Mutations in a minibinder against an acylneuraminate cytidylyltransferase family protein

The starting design was an 81-residue helical minibinder modelled against an acylneuraminate cytidylyltransferase family protein from Rhodospirillales. It lay mainly along the helices near the target's C-terminus.

Target sequence: MIGKEKVLAIIPARGGSKGVPRKNVRIVGGKPLIAWTVASALAAKTVDRTILSSDDPEIMTAAQDWGCEIPFTRPPNLATDTASMLDVVHHAVENCGGGFEWVVLLQPTSPLRSPDDIDATIYACVQANAPAAVTVTPSDKSPFWMYFRGESGLMKPVLDDPRTLSYRRQDLPSAYALNGAVYVARRDWLKGRSSFVSPETICHIMPRDRSIDIDTEFDLSMLEAYLSVRKNAAV

Starting binder sequence: MDPDDESEEAEEERRARKERFKAAAAVLAKILYEMETNPGEKPEISPEEARILDDFYAEVGPEDFGKFARLILEMLRRLQQ

A model of the two together, with the target as the first chain:
């Protein structure tokens, strides 16, 4: 809750995953991948209700075991490879009941996003009087040093800017990349939109080590090893 | 090839990979911690630890090795005051 306004968190998880079979129910750090996101959503101070959107009974059972509400089964036409994530969000908003002014989208592929990351993103949105906010992390590559490869193998700068010729990183502005961990928007602003990102959207910065994104078996192995070190380093 | 045999081999490989990554992460964490707390000094690396890191580097390549080392370093810095 933010003032008198309520917050709905939506966790989207379909059964069909590429790259990692059964991704959302794979055990990492002693619990299913989706359980990390369920736990952070339930622990966030600003979140009043957390729901799952899934088509998969195994994912639904895993999320329920970790305390997530499941008000519906995701329709099959929204569980395809071509389904829009915003259509999934709009369906969830329309089928879970009313009583909230804020929508938060939390992807299970960002297991290390914390409850504080969720709260800080919502607070930043409210403090700026912005209709939407998303999380970002420092980019490993400067967009001034990025190029498209043309048909003949010639390269085109991603940015039309003379600073693309700079050889020193300190001469370039800092750049940030969307990390996919938290998307926040006012419910009424999001209605009819196809993205959380717009000229009105602000960002909240997350560190790289909480911005791990799970796409491959390698990513799962890295996450497990990272968690092992973190556990041993904690008092 | 029998699908059940292939599935068992895939699962065993995933377990082995997990253990290799944990071992490499533990060595990286030790070395990076020593470097952070003792600037300008060489960290102590046993022959076993060097082999673990060399094998991990060979398995994942320089880009993924560097990515993982950076994640560990950033975590260690946040846990230090």
């Amino acid at each position: 809750m933010i003032g008198k306004e309520k917050v709905l968190a939506i966790i989207p998880a379909r059964g069909g995953s590429k790259g990692v079979p059964r991704k959302n129910v794979r055990i990492v750090g002693g619990k299913p991948l989706i359980a990390w996101t369920v736990a952070s959503a339930l622990a966030a101070k600003t979140v009043d209700r957390t729901i799952l959107s899934s088509d998969d009974p195994e994912i639904m059972t895993a999320a329920q075991d970790w305390g997530c509400e499941i008000p519906f089964t995701r329709p099959p036409n929204l569980a395809t490879d071509t389904a829009s994530m915003l259509d999934v969000v709009h369906h969830a908003v329309e089928n879970c009941g009313g009583g909230f002014e804020w929508v938060v989208l939390l992807q299970p592929t960002s297991p290390l996003r914390s409850p504080d990351d969720i709260d800080a993103t919502i607070y930043a949105c409210v403090q700026a009087n912005a209709p939407a906010a998303v999380t970002v992390t420092p980019s490993d590559k400067s967009p001034f040093w990025m190029y498209f490869r043309g048909e003949s193998g010639l390269m085109k700068p991603v940015l039309d800017d003379p600073r693309t010729l700079s050889y020193r990183r300190q001469d370039l502005p800092s750049a940030y990349a969307l990390n996919g961990a938290v998307y926040v928007a006012r419910r009424d602003w999001l209605k009819g939109r196809s993205s959380f990102v717009s000229p009105e959207t602000i960002c909240h910065i997350m560190p790289r080590d909480r911005s791990i994104d799970i796409d491959t078996e390698f990513d799962l192995s890295m996450l497990e090893a990272y968690l092992s070190v973190r556990k041993n380093a904690a008092v | 090839m029998d699908p059940d045999d292939e599935s068992e081999e895939a699962e065993e490989e995933r377990r082995a990979r997990k253990e290799r990554f944990k071992a490499a992460a533990a060595v990286l964490a030790k070395i990076l911690y020593e470097m952070e707390t003792n600037p300008g000094e060489k960290p102590e690396i046993s022959p076993e630890e060097a082999r673990i890191l060399d094998d991990f580097y060979a398995e994942v390549g320089p880009e993924d090795f560097g990515k993982f080392a950076r994640l560990i370093l950033e975590m260690l810095r946040r846990l230090q005051q």

On the binder's first helix, Phe21 rested against target Phe218, Ser221 and Met222. From the third helix, Phe68, Ile72 and Met75 covered the stretch from target Met222 to Arg230, while Arg70, Glu74 and Arg78 formed salt bridges with target Asp140, Arg208 and Asp209, respectively. Below, residues numbered above 81 belong to the target, and the rest to the binder unless stated otherwise.

All structures were predicted, and changes in binding reflect how a model rated each interface rather than any measurement. Each trial was compared with the parent, the best design up to that point.

Trial 1 changed arginine 14 to methionine and isoleucine 72 to threonine, and predicted affinity fell sharply. Arg14 had touched Glu217 near the like-charged target Arg26, and Ile72 had rested on Tyr226 and Val229. The variant could not be placed reliably, and neither mutation could be singled out.

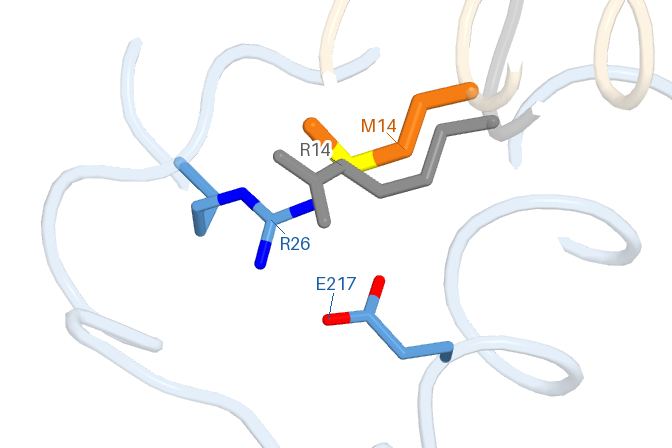
Arginine 14 to methionine near target Arg26 and Glu217, with the old side chain gray, the new one orange and target residues blue. Throughout, dashed lines are the polar contacts of just the one model drawn; the text counts only contacts that most of the models share.

In trial 2, leucine 79 to aspartate weakened the modelled interaction. Leu79 had only grazed Ala233, but aspartate kept no stable contact, and Ile72 lost Tyr226 and Val229. A charge beside this nonpolar patch may have unsettled the packing.

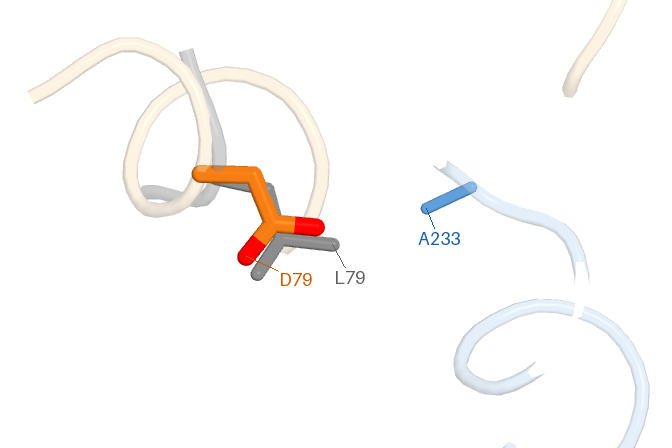
Leucine 79 to aspartate near target Ala233.

Trial 3, phenylalanine 21 to arginine with valine 60 to methionine, ranked far worse. Both original residues had touched Phe218, and no dependable binding arrangement emerged. Burying a charge there was plausibly costly, although the methionine may have contributed.

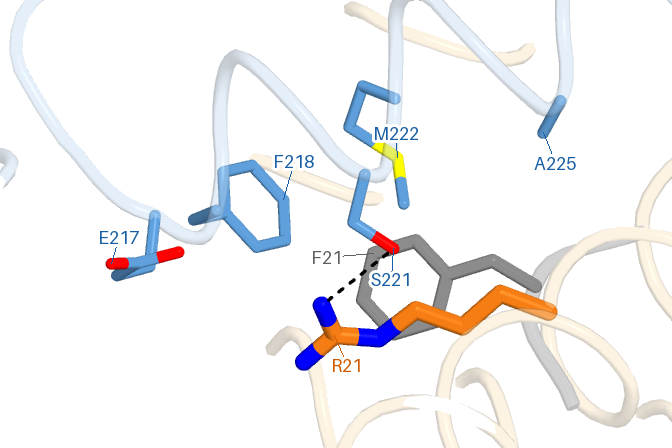
Phenylalanine 21 to arginine among target Glu217, Phe218, Ser221, Met222 and Ala225.

Arginine 14 to leucine, in trial 4, produced a predicted loss. Leucine removed the like charge near target Arg26 but only brushed that residue and Glu217, and Arg17 came away from Ser221. Relieving the repulsion was apparently not enough.

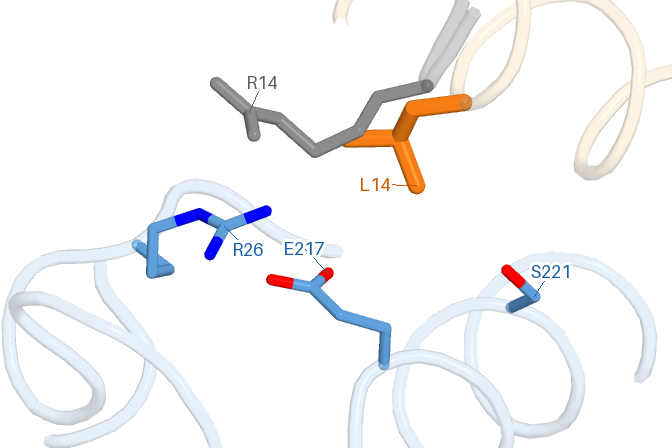
Arginine 14 to leucine near target Arg26, Glu217 and Ser221.

With phenylalanine 21 to tyrosine and methionine 75 to lysine in trial 5, the modelled interface deteriorated severely. The binder's placement became uncertain. Both mutations brought polar groups into largely nonpolar packing, around Phe218 and Met222 in one case and Tyr226 and Val229 in the other, so either could have been responsible.

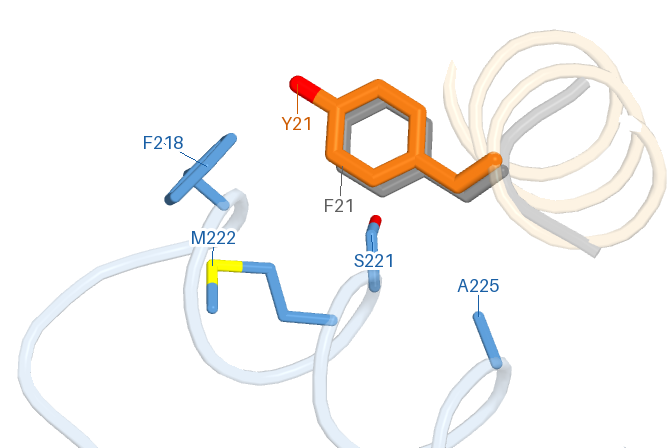
Phenylalanine 21 to tyrosine, overlaid on the parent's pose, with target Phe218, Ser221, Met222 and Ala225.

Trial 6 converted glutamate 74 to glutamine, and predicted affinity decreased. Glutamine formed a hydrogen bond to the Asp209 backbone but gave up the Arg208 salt bridge, while Phe21 lost Met222 and Lys22 lost Ala225. The negative charge therefore seemed useful despite the neighboring Asp209.

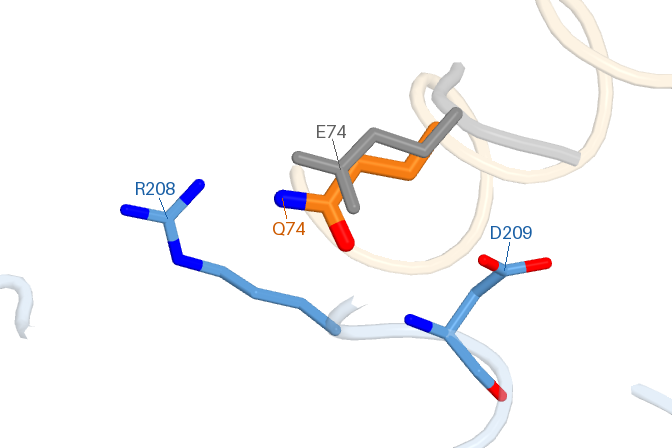
Glutamate 74 to glutamine beside target Arg208 and Asp209.

In trial 7, arginine 14 to tyrosine and aspartate 64 to glutamine improved the modelled interface, and the variant became the parent. Tyrosine lightly touched a wider surface, including Glu217, Leu220, Ser221 and Glu224, perhaps because its ring spread further than leucine had. Position 64 shifted from Phe218 to Met222, Val60 also reached Met222, and Leu79 settled on Ala233. The two mutations shared the credit.

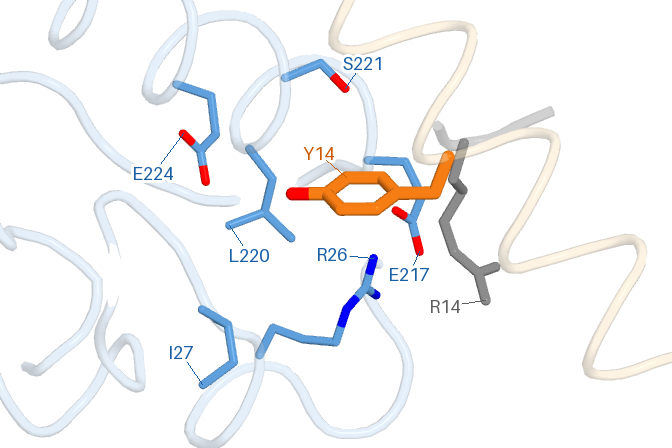
Arginine 14 to tyrosine with target Arg26, Ile27, Glu217, Leu220, Ser221 and Glu224.

Trial 8 combined alanine 25 to leucine, phenylalanine 68 to aspartate and arginine 78 to leucine, at a large predicted loss. No reliable complex was modelled. Possible causes were crowding against Ala225, a charge on the Met222 and Tyr226 surface, and removal of the Asp209 salt bridge.

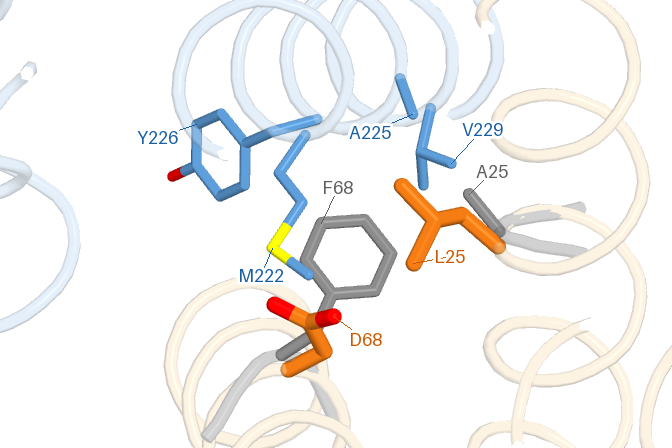
Phenylalanine 68 to aspartate and alanine 25 to leucine, overlaid on the parent's pose, with target Met222, Ala225, Tyr226 and Val229.

Aspartate 4 to phenylalanine left predicted affinity essentially unchanged in trial 9, and the parent was kept. Neither side chain at this loop position made lasting contact with the target.

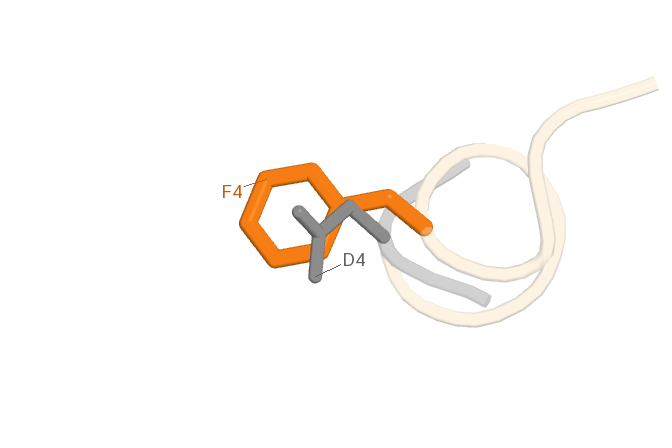
Aspartate 4 to phenylalanine, with no target residue close enough to draw.

In trial 10, glutamate 74 to serine and arginine 78 to leucine made the modelled interaction much weaker. Serine bonded to the Asp209 backbone and leucine stayed on Pro207, but the salt bridges to Arg208 and Asp209 disappeared, along with some nearby packing. A new bridge from Lys67 to Asp219 apparently did not compensate.

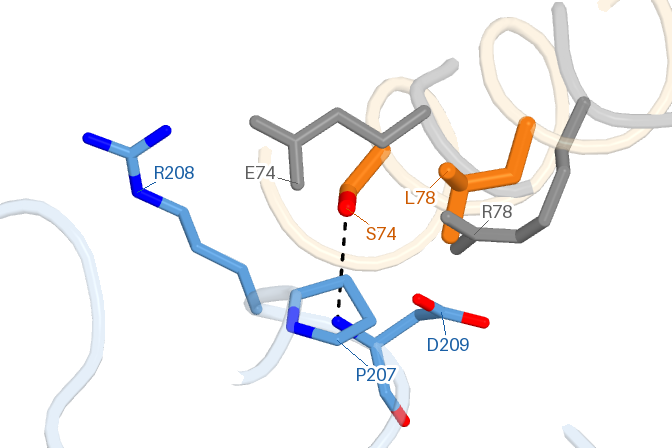
Arginine 78 to leucine and glutamate 74 to serine with target Pro207, Arg208 and Asp209.

Trial 11 changed arginine 17 to threonine, phenylalanine 21 to tryptophan and lysine 22 to serine, and ranked far worse. Tryptophan kept phenylalanine's partners, but the shorter Thr17 hardly reached Ser221, and Ser22 only skimmed Ala225 and Ser228. Either the thinner packing or the larger ring could have mattered.

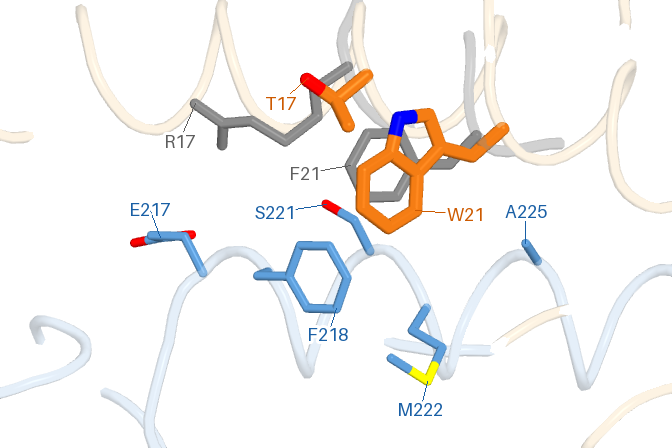
Phenylalanine 21 to tryptophan and arginine 17 to threonine with target Glu217, Phe218, Ser221, Met222 and Ala225.

Glutamate 6 to threonine with leucine 71 to isoleucine gave a predicted gain in trial 12, and both were carried forward. Position 6 stayed clear of the target, whereas Ile71 kept Arg208, Asp209 and Ile212 and added Tyr226. Glu74 gained a hydrogen bond to the Arg208 backbone and Met75 reached Asp209, although Ile72 lost its contacts. Isoleucine's different branching was the likelier cause, but it was not tested alone.

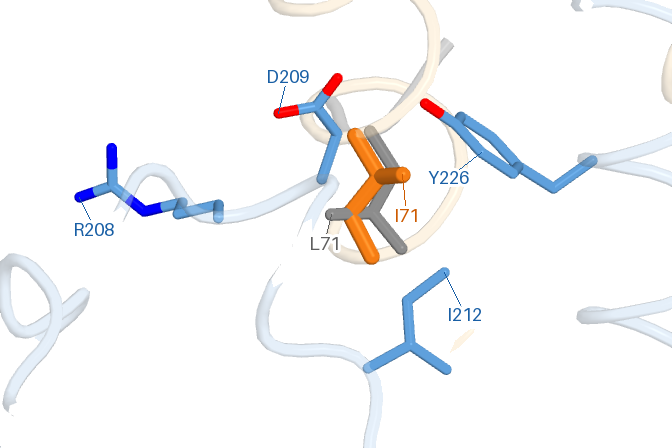
Leucine 71 to isoleucine among target Arg208, Asp209, Ile212 and Tyr226.

Trial 13 paired aspartate 4 to phenylalanine with lysine 67 to asparagine, and the modelled interface deteriorated. Lys67 had held no stable contact in this parent, Asn67 just reached Asp140, and Glu74 came close to the like-charged Asp209. The earlier neutral result at position 4 pointed toward the asparagine, though the contacts offered little explanation.

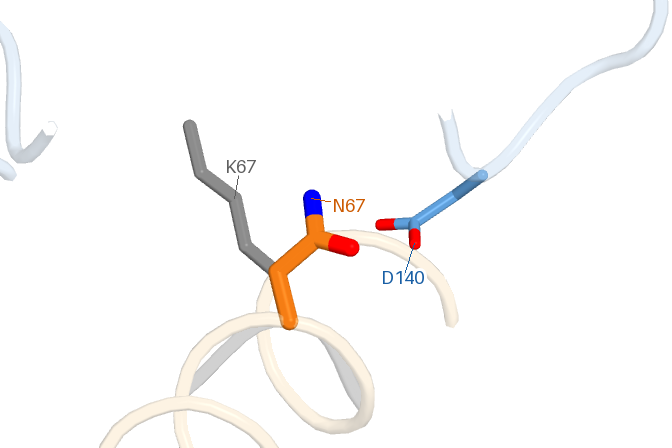
Lysine 67 to asparagine near target Asp140.

In trial 14, aspartate 4 to phenylalanine, arginine 17 to glutamine and lysine 18 to threonine increased predicted affinity, giving a new parent. Phe4 again stayed off the target. Gln17 gave up arginine's contacts with Phe218 and Glu217, including a salt bridge, but kept the hydrogen bond to Ser221. Thr18 also bonded to that serine while retaining Glu224. Tyr14 settled onto Leu220 and Ser221, and Phe56 replaced Val60 on Met222. Neutral polar groups seemed to suit the serine's surroundings.

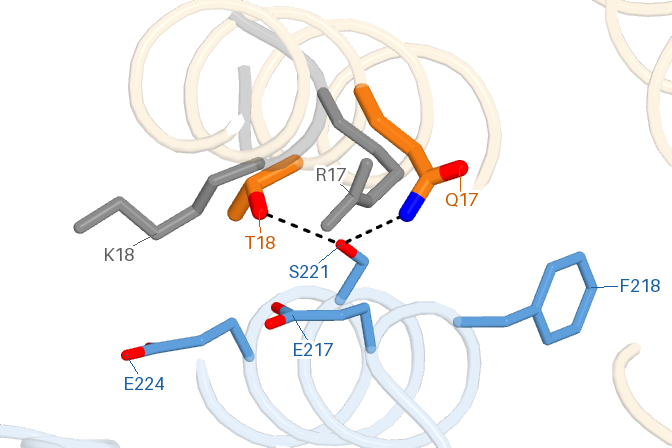
Arginine 17 to glutamine and lysine 18 to threonine with target Glu217, Phe218, Ser221 and Glu224.

Trial 15, tyrosine 14 to arginine with phenylalanine 21 to tryptophan, reduced predicted affinity greatly. Arginine retained Glu217 but lost Leu220 and Ser221, and Gln17 packed less against Ser221. Tryptophan again kept the same partners, so its share was unclear. New contacts from Phe4 to target Lys18 and Pro21 did not offset the change.

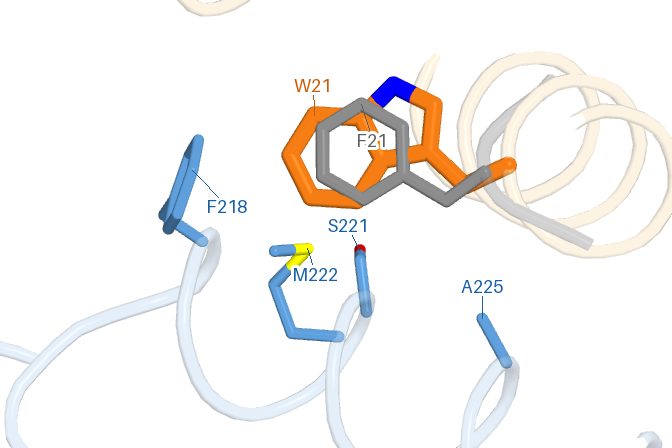
Phenylalanine 21 to tryptophan with target Phe218, Ser221, Met222 and Ala225.

Glutamine 17 to glutamate and alanine 29 to valine, in trial 16, also ranked far worse. Both positions kept their partners, Ser221 and Val229 respectively, and Ala25 gained Val229, so the contacts did not explain the result. Repulsion from Glu217 or crowding at Val229 remained possibilities.

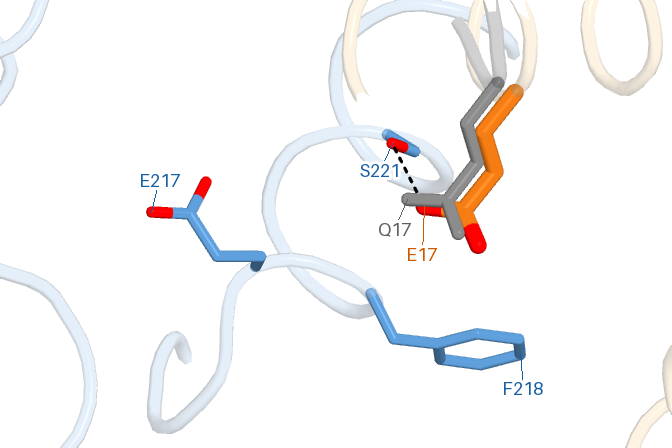
Glutamine 17 to glutamate near target Glu217, Phe218 and Ser221.

Trial 17 changed phenylalanine 68 to methionine; the modelled interaction got stronger, and the mutation was retained. Methionine kept Met222 and Tyr226 but released Ala225. Ile72 regained Tyr226 and Val229, and Glu74 packed against Asp209, although Phe56, Ile71 and Met75 each lost some contact. The slimmer, flexible side chain may have let the third helix seat better.

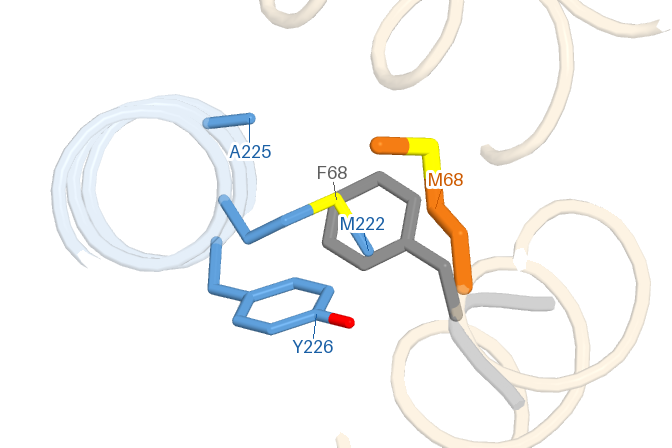
Phenylalanine 68 to methionine with target Met222, Ala225 and Tyr226.

In trial 18, isoleucine 72 to phenylalanine brought a predicted loss. The ring kept Tyr226 and Val229, and Ile71 and Met75 recovered contacts, but Met68 lost Tyr226, Glu74 its packing on Asp209, and Leu79 its contact with Arg230. The added bulk probably displaced its neighbors.

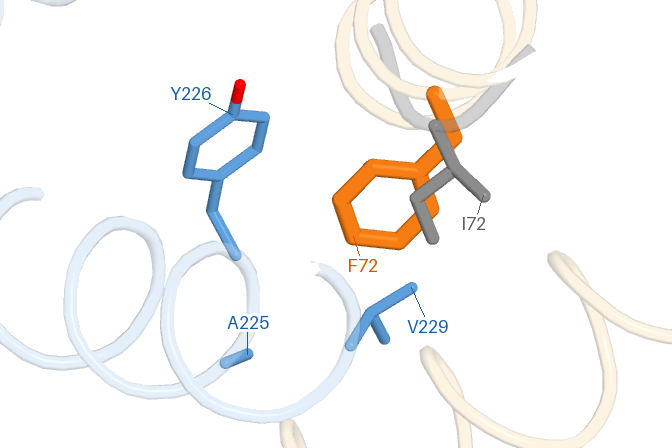
Isoleucine 72 to phenylalanine with target Ala225, Tyr226 and Val229.

The best design was that of trial 17, which ranked far better than the start and had a confidently predicted interface. It carried Phe4, Thr6, Tyr14, Gln17, Thr18, Gln64, Met68 and Ile71.

Final binder sequence: MDPFDTSEEAEEEYRAQTERFKAAAAVLAKILYEMETNPGEKPEISPEEARILDDFYAEVGPEQFGKMARIILEMLRRLQQ

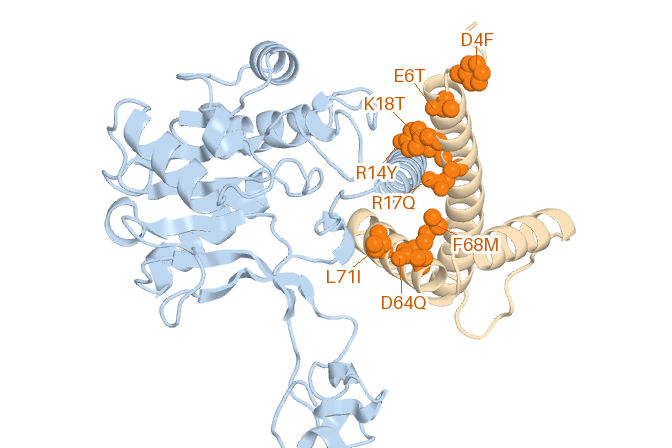
The final complex, with the target pale blue, the binder pale orange and side chains differing from the start as orange spheres.

Overall, the predictions favored a nonpolar center of moderate bulk: Phe21 against Phe218 and Met222, Met68, Ile71, Ile72 and Met75 around Tyr226, and Leu79 at the edge. On the first helix they favored Tyr14 over Leu220, neutral hydrogen-bonding residues at 17 and 18 facing Ser221, and alanines at 25 and 29, though this evidence came mostly from combined mutations. The charged rim was best served by keeping Glu74 opposite Arg208 and Arg78 opposite Asp209, alongside the untested Arg70 bridge to Asp140. The changes to avoid, by these predictions, were charged or polar groups in the nonpolar patch, larger rings at 21 or 72, and removal of the salt bridges at 74 and 78.